# Designing a nanobody against the ATP synthase epsilon chain

The target is the ATP synthase epsilon chain from Cyanobacteriota, possibly a single domain of it.

Target sequence: MGLSLKVISPDRTVVDAETDEVILPSTTGQLGILTDHAPLMSALETGVLRYRQNNAWQTVALMGGFVEVEANEAIVLVTQAELGSEIDPTKARVELEAAEKHLATVKLEDRQEMIRAKQNVRRARARVQATTAV

Starting nanobody, with residues in both chains numbered sequentially from the first one shown: EVQLVESGGGLVQPGGSLRLSCAASGGTFDIYRVGWFRQAPGKEREFVAAIRDGREFPAYADSVKGRFTISADNSKNTAYLQMNSLKPEDTAVYYCAKIDRSLHLDWGQGTLVTVSS

Structure prediction before any mutation:
């Protein structure tokens, strides 16, 4: 008997799977969830969710949200999620380079654009990382 | 069908406070999991805060931690977001969302918060 994982974005359920381990990008670091984990609610940051299915790791690039765990259910609600298998690795690397280049050009006094540019780099980095097979 | 209605938005000066409400109607009394999200003009929706009724384990985005407080009153089918020390970066349409016991996700229509000097 395993752990039910659901990853939900505003417009669809991106993952609905049975798994025995989920690794999440919590705001306090990597968070690992196994069967019979104690109840938990945690904020998630932009990064890569990993879950194991059929002895293979699957990846999801996600942006901020939260996870709730109880009774062997892990429910993840996030603002964006993409399956790693659906991300073009070459395009993702190009987009990361472009995001990093843009960030380098942002004036320090432009707080709104600095925040926006830093978030774009985090998102692009997560998408690249999600293309790596485990 | 459950309907979520946000209220309490408006125009406020930097450093000010607002309290948002999200009232559920037309369905069950069970607001188990409630979250707040926001969308600034030209940006994608982002997470703000979430709480589960009957638990003291709220989650907050780093950008609002220490300034915003989420709460829920299941007897009134209402969730709240107390926003203090508001900054221009907090300007957005704020949406509430809830996930019921059947794992159905409902969204509200949004309430506009403008923080401007």

Every structure and every binding outcome described here is a computed estimate, not a measurement, and would need experiments to confirm it.

## Trial 1: A50W

The first mutation is in CDR2. In the starting design, which is the first working design, the small A50 of the binder rests against F66 of the target. A50W puts a large aromatic ring in its place.

The predicted outcome of A50W is no real change in binding to the target, so A50 stays.

In the model, W50 still covers F66, reaches L77 as well, and forms a hydrogen bond with E68. Nearby, the binder's R45 now touches P10. The extra contacts bring no predicted benefit; perhaps fitting such a bulky side chain costs about as much as it gains.

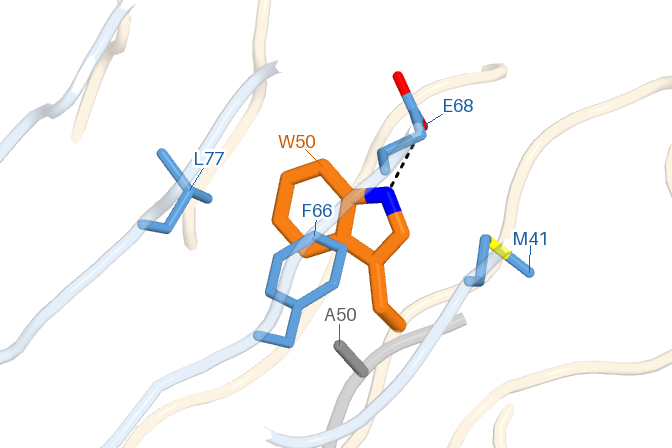
The A50W mutation, with the old side chain in gray, the new one in orange, and target residues M41, F66, E68 and L77 in blue. Dashes in these pictures mark polar contacts in a single prediction; some don't hold up in repeat predictions, and the text doesn't count them.

## Trial 2: V34I + R55S + S102G

Three mutations arrive together. V34 in CDR1 and S102 in CDR3 have no lasting contact with the target. R55, in CDR2, forms a salt bridge with E70 on a target strand.

The triple variant is predicted to bind more weakly than the working design, and it is set aside.

None of the three new residues makes a steady contact with the target. The visible difference is the missing salt bridge: serine is short and uncharged, so it cannot replace arginine's attraction to E70. That is a plausible cause, but with three changes made at once, the loss cannot be pinned on R55S alone.

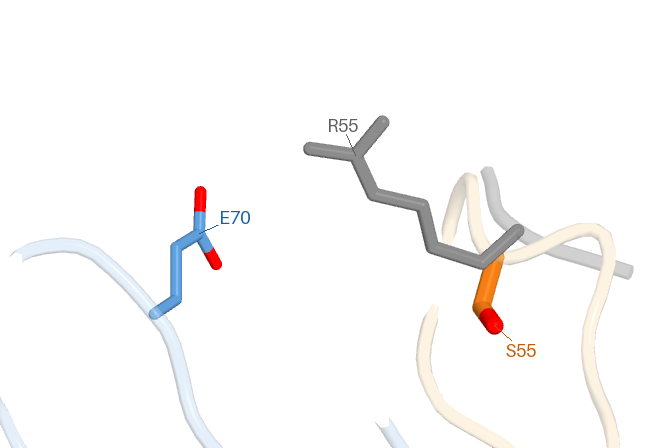
The R55S mutation, shown with target residue E70.

## Trial 3: P58T

P58 sits in CDR2 and has no steady contact with the target. P58T replaces its ring with a small side chain carrying a hydroxyl group.

The binding call for P58T is a predicted improvement over the working design. T58 is carried forward.

The new threonine only grazes M41, and no other contact changes notably. So slight a touch does not explain the gain, and the model offers no clear reason for it.

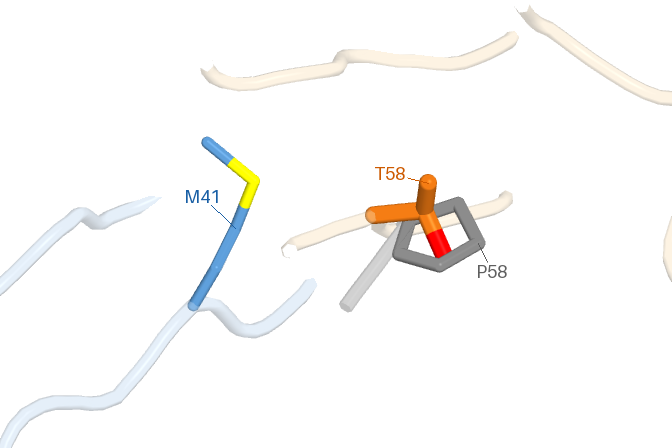
The P58T mutation, shown with target residue M41.

## Trial 4: F57V

Next door in CDR2, F57 lies against P39 and M41 of the target. F57V keeps the side chain hydrophobic but makes it much smaller.

The predicted outcome of F57V is a loss of binding to the target, so F57 is kept.

V57 still meets M41 but no longer P39. Elsewhere, the backbone of the binder's G42 gains a hydrogen bond to R116, while D62 loses its contact with T27. The likely reason for the weaker prediction is size: valine is too small to cover the surface that phenylalanine covered.

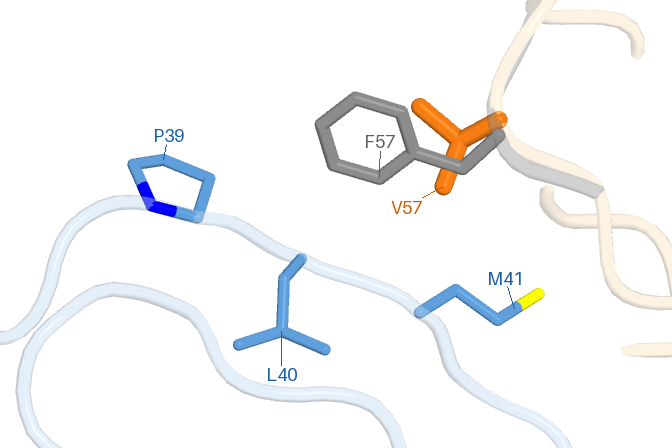
The F57V mutation, shown with target residues P39, L40 and M41.

## Trial 5: R52V

R52, also in CDR2, packs against E68 and forms salt bridges with both E68 and E70. R52V removes the positive charge.

The R52V variant and the working design are predicted to bind equally well. R52 remains.

V52 rests on M41 and E68, with both salt bridges gone. The new hydrophobic contact with M41 may make up for the lost charge pairing, which suggests that this arginine is not essential in this setting.

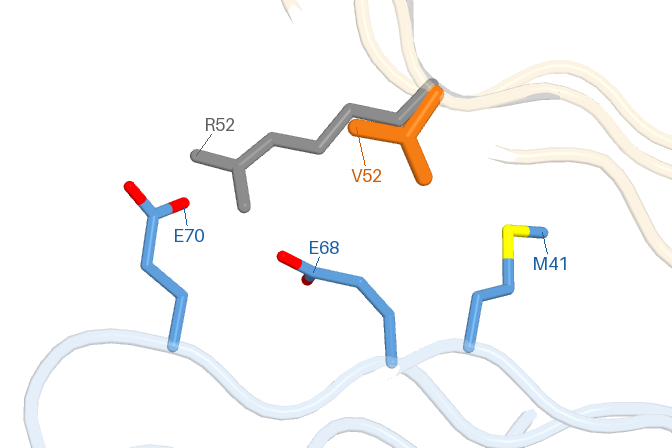
The R52V mutation, shown with target residues M41, E68 and E70.

## Trial 6: T58V

This trial returns to position 58, where T58 just grazes M41. T58V keeps nearly the same size and shape but swaps the hydroxyl for a methyl group.

Relative to the working design, predicted binding is unchanged, and T58 stays.

V58 makes the same faint contact with M41. Since the two side chains are so alike in size, the hydroxyl group probably matters little here.

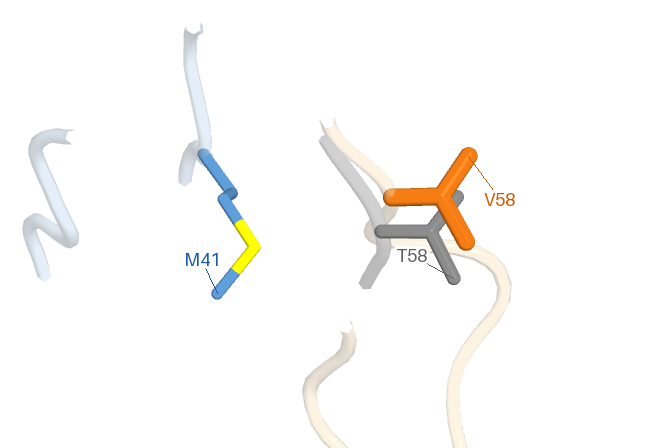
The T58V mutation, shown with target residue M41.

## Trial 7: L105Q

L105 is in CDR3 and packs against P10 and L77. L105Q exchanges a greasy side chain for a polar one of similar length.

The predicted outcome of L105Q is a gain in binding to the target. Q105 joins the working design.

The side chain of Q105 now forms a hydrogen bond with the backbone of S9. Around it, the binder's E44 gains a salt bridge with R123, R33 reaches F66, and L103 reaches I8; F37 loses L77, and R52 no longer packs on E68. A likely reason is that glutamine can satisfy a polar backbone group that leucine cannot, though the neighboring shifts may contribute.

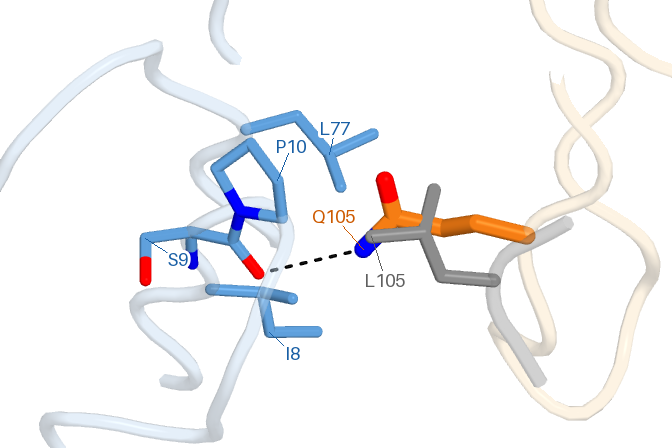
The L105Q mutation, shown with target residues I8, S9, P10 and L77.

## Trial 8: L103S

L103, in CDR3, packs against I8 and I75. L103S makes this position small and polar.

The L103S variant is predicted to bind about as well as the working design, so L103 is retained for now.

S103 gives up both isoleucines and instead packs against K6 and forms a hydrogen bond with it. R33 trades F66 for I75, F37 regains L77, R45 touches T79, and D62 loses T27. A polar contact appears to replace a hydrophobic one at no net cost.

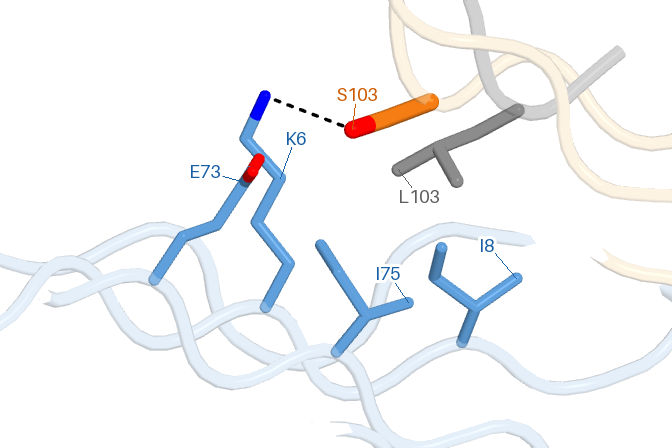
The L103S mutation, shown with target residues K6, I8, E73 and I75.

## Trial 9: H104G

H104 lies between those two CDR3 positions but has no steady contact with the target. H104G strips away its whole side chain.

Predicted binding is far weaker than that of the working design, and H104 stays.

The model does not settle on a trustworthy arrangement for this variant, so there are no new contacts to interpret. Nor do the old ones explain so large a drop, since H104 was not holding on to the target.

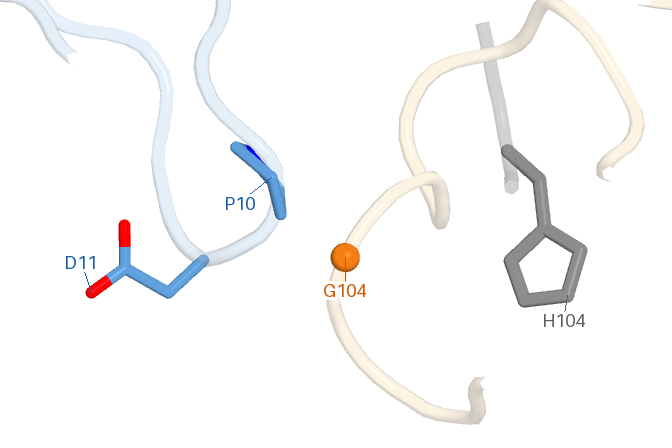
The H104G mutation laid onto the earlier design's pose, shown with target residues P10 and D11.

## Trial 10: R33I

In CDR1, R33 packs against F66 and E68 and forms a salt bridge with E68. R33I keeps some bulk but removes the charge.

The predicted outcome of R33I is a loss of binding to the target. R33 is kept.

I33 packs on M41, F66 and E68. The binder's Y32 picks up a hydrogen bond to E68 and a contact with I75, and F37 touches L77, while F57 loses M41. Despite these gains, the charge pairing between R33 and E68 is gone, which probably accounts for the weaker prediction.

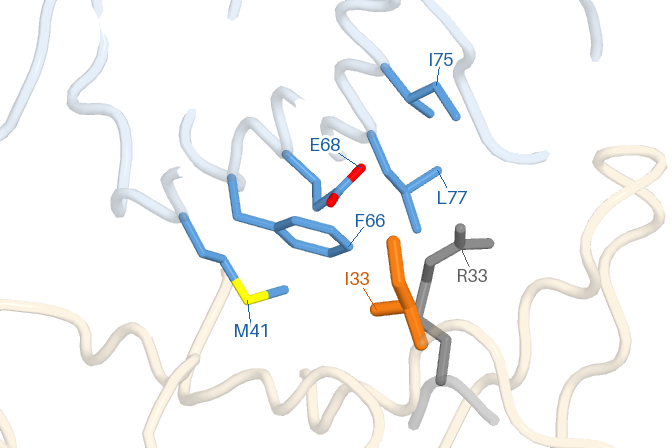
The R33I mutation, shown with target residues M41, F66, E68, I75 and L77.

## Trial 11: F29I + F57R + L103S

This trial combines three mutations. F29, in CDR1, has no steady contact. F57 packs against P39, L40 and M41, and L103 against I8 and I75.

The triple variant is predicted to bind more tightly than the working design, and all three mutations are carried forward.

R57 still packs on P39 and L40, and adds salt bridges with E68 and E70. S103 again contacts K6, and I29 touches nothing steadily. R33 shifts from F66 to I75, F37 gains F66 and L77, and D62 loses T27. Because L103S alone made no real difference in this same background, the likeliest source of the gain is R57, which is long enough to keep part of the old contact and positively charged beside two acids. F29I was never tested alone, however, so its share is unknown.

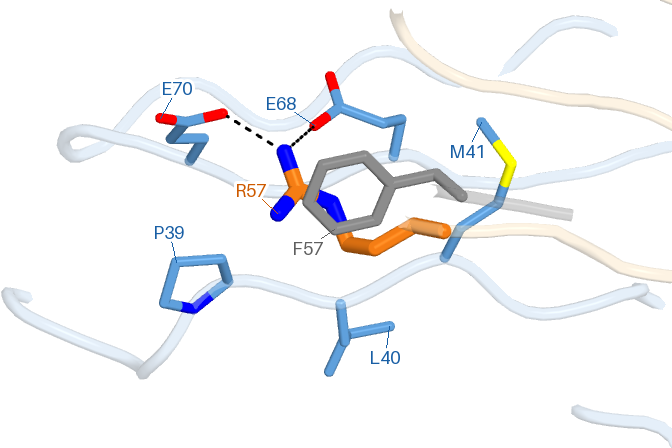
The F57R mutation, shown with target residues P39, L40, M41, E68 and E70.

## Trial 12: T58F + I99P + S103R

Again three mutations come together. T58 grazes M41, I99 in CDR3 packs on I75 and L77, and S103 packs on K6 and forms a hydrogen bond with it.

The combination is predicted to bind more weakly than the working design, and none of it is kept.

F58 still only grazes M41, and P99 still touches I75 and L77. R103 forms a salt bridge with D16 but sits near K6, another positive charge. R33 loses I75, E89 loses its salt bridge with R111, and Q105 loses its hydrogen bond to the backbone of S9. Repulsion between R103 and K6 may contribute, but this trial cannot separate the three mutations.

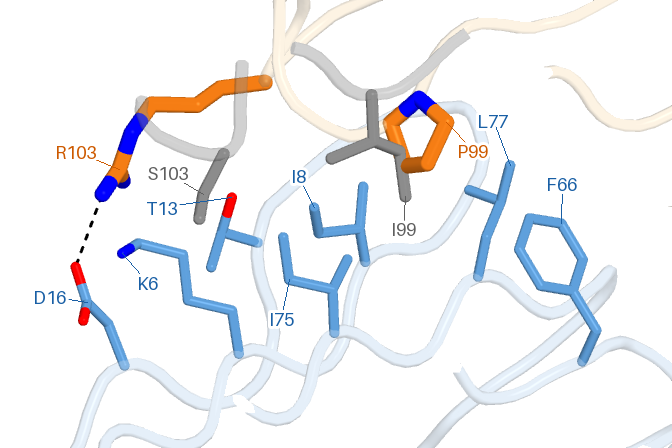
The S103R and I99P mutations, with the old binder laid onto the new pose, shown with target residues K6, I8, T13, D16, F66, I75 and L77.

## Trial 13: R57P

R57 packs on P39 and L40 and forms salt bridges with E68 and E70. R57P replaces it with a short, uncharged residue.

Predicted binding is much weaker than that of the working design, so R57 stays.

The model gives no dependable pose, so the contacts of P57 cannot be read. Proline can neither pair with the two acids nor reach as far as arginine, which is a reasonable explanation for at least part of the drop.

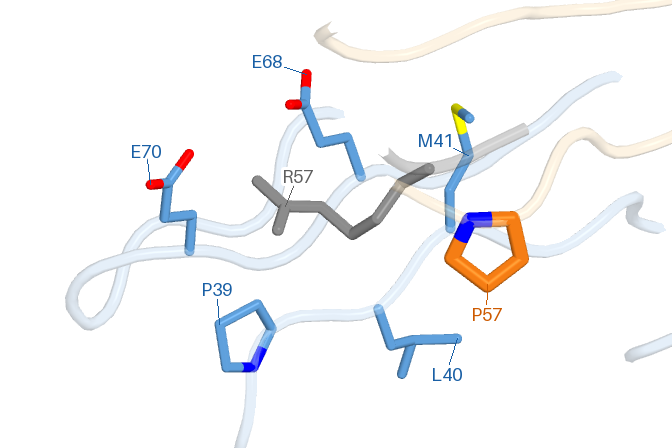
The R57P mutation, shown with target residues P39, L40, M41, E68 and E70.

## Trial 14: R33I + R101S + H104G

R33 now packs on E68 and I75 and forms salt bridges with E68 and E73. R101 and H104, both in CDR3, have no steady contact. All three change at once.

The predicted outcome of this combination is no real change in binding to the target, and the working design stands.

I33 packs on F66, E68 and I75; S101 and G104 touch nothing steadily, and A59 loses A43. R33I and H104G each looked harmful alone in an earlier background. Here R57 also pairs with E68, which may soften the loss of R33's charge, but the contacts do not show why G104 is now tolerated.

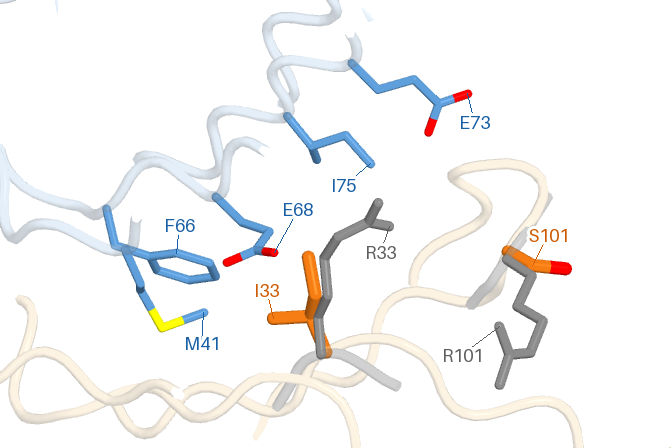
The R33I and R101S mutations, shown with target residues M41, F66, E68, E73 and I75.

## Trial 15: I99P

I99P, seen earlier in a combination, is now tested alone. I99 packs on I75 and L77.

The I99P variant is predicted to bind more weakly than the working design, and I99 is kept.

P99 touches the same two residues, so its own contacts do not explain the result. The changes lie around it: R33 loses I75, E89 loses its salt bridge with R111, and S103 no longer packs on K6, while the backbone of S103 gains a hydrogen bond to T13 and Q105 touches L77. The lost contacts may outweigh the new ones. I99P may also have contributed to the weaker prediction in trial 12.

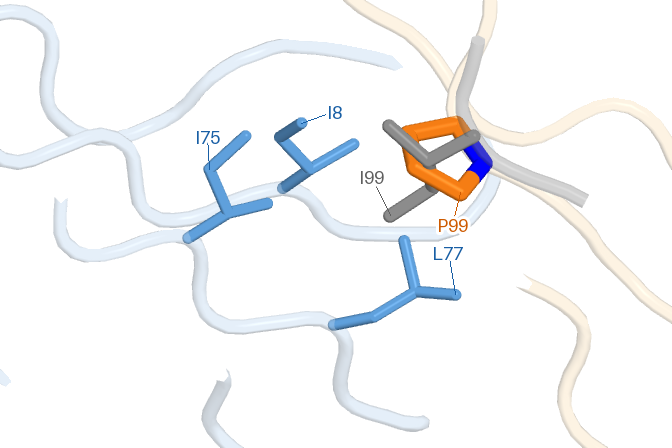
The I99P mutation, shown with target residues I8, I75 and L77.

## The final design

The best design overall is the starting nanobody with F29I + F57R + P58T + L103S + L105Q. It is predicted to bind far better than the start, with a confidently modelled interface.

Final sequence: EVQLVESGGGLVQPGGSLRLSCAASGGTIDIYRVGWFRQAPGKEREFVAAIRDGRERTAYADSVKGRFTISADNSKNTAYLQMNSLKPEDTAVYYCAKIDRSSHQDWGQGTLVTVSS

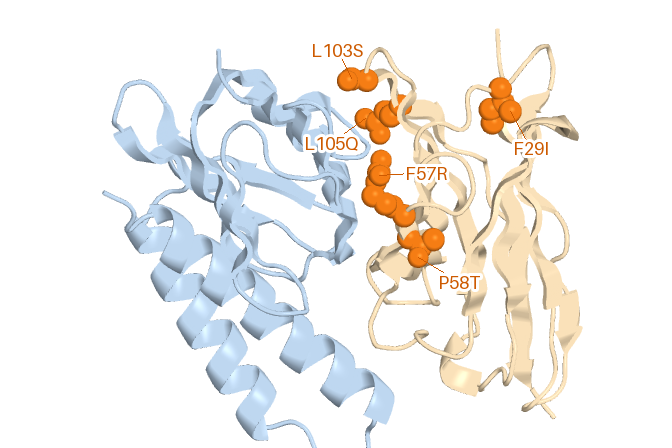
The whole final complex, with the target in pale blue, the binder in pale orange, and the side chains that differ from the start as orange spheres.

## What this target wants from a binder

The predictions favor positive charge facing the target's acidic strand residues E68, E70 and E73. Position 57 is the clearest case: it wants a long side chain, and arginine looks best, while valine and proline both fared worse. Arginine also suits position 33, although isoleucine was tolerated there in one later combination. At 52, arginine pairs with the same acids, yet valine did as well.

Beside the acids runs a hydrophobic surface that includes F66, I75 and L77. I99 and the framework residues F37 and F47 cover it in the final model. Isoleucine is favored over proline at 99, and at 50 alanine serves as well as tryptophan.

Near K6 and S9, polar side chains work well. Glutamine is favored over leucine at 105, and serine matches leucine at 103. Arginine at 103 is best avoided so close to K6, though it was tested only in company. At 58, threonine or valine is favored over proline.

Finally, a residue without contacts is not always free to change: H104G was predicted to be very harmful alone, yet was tolerated in a later combination. E44 and E89 form salt bridges with R123 and R111 in the final model, but neither was mutated, so their importance remains open.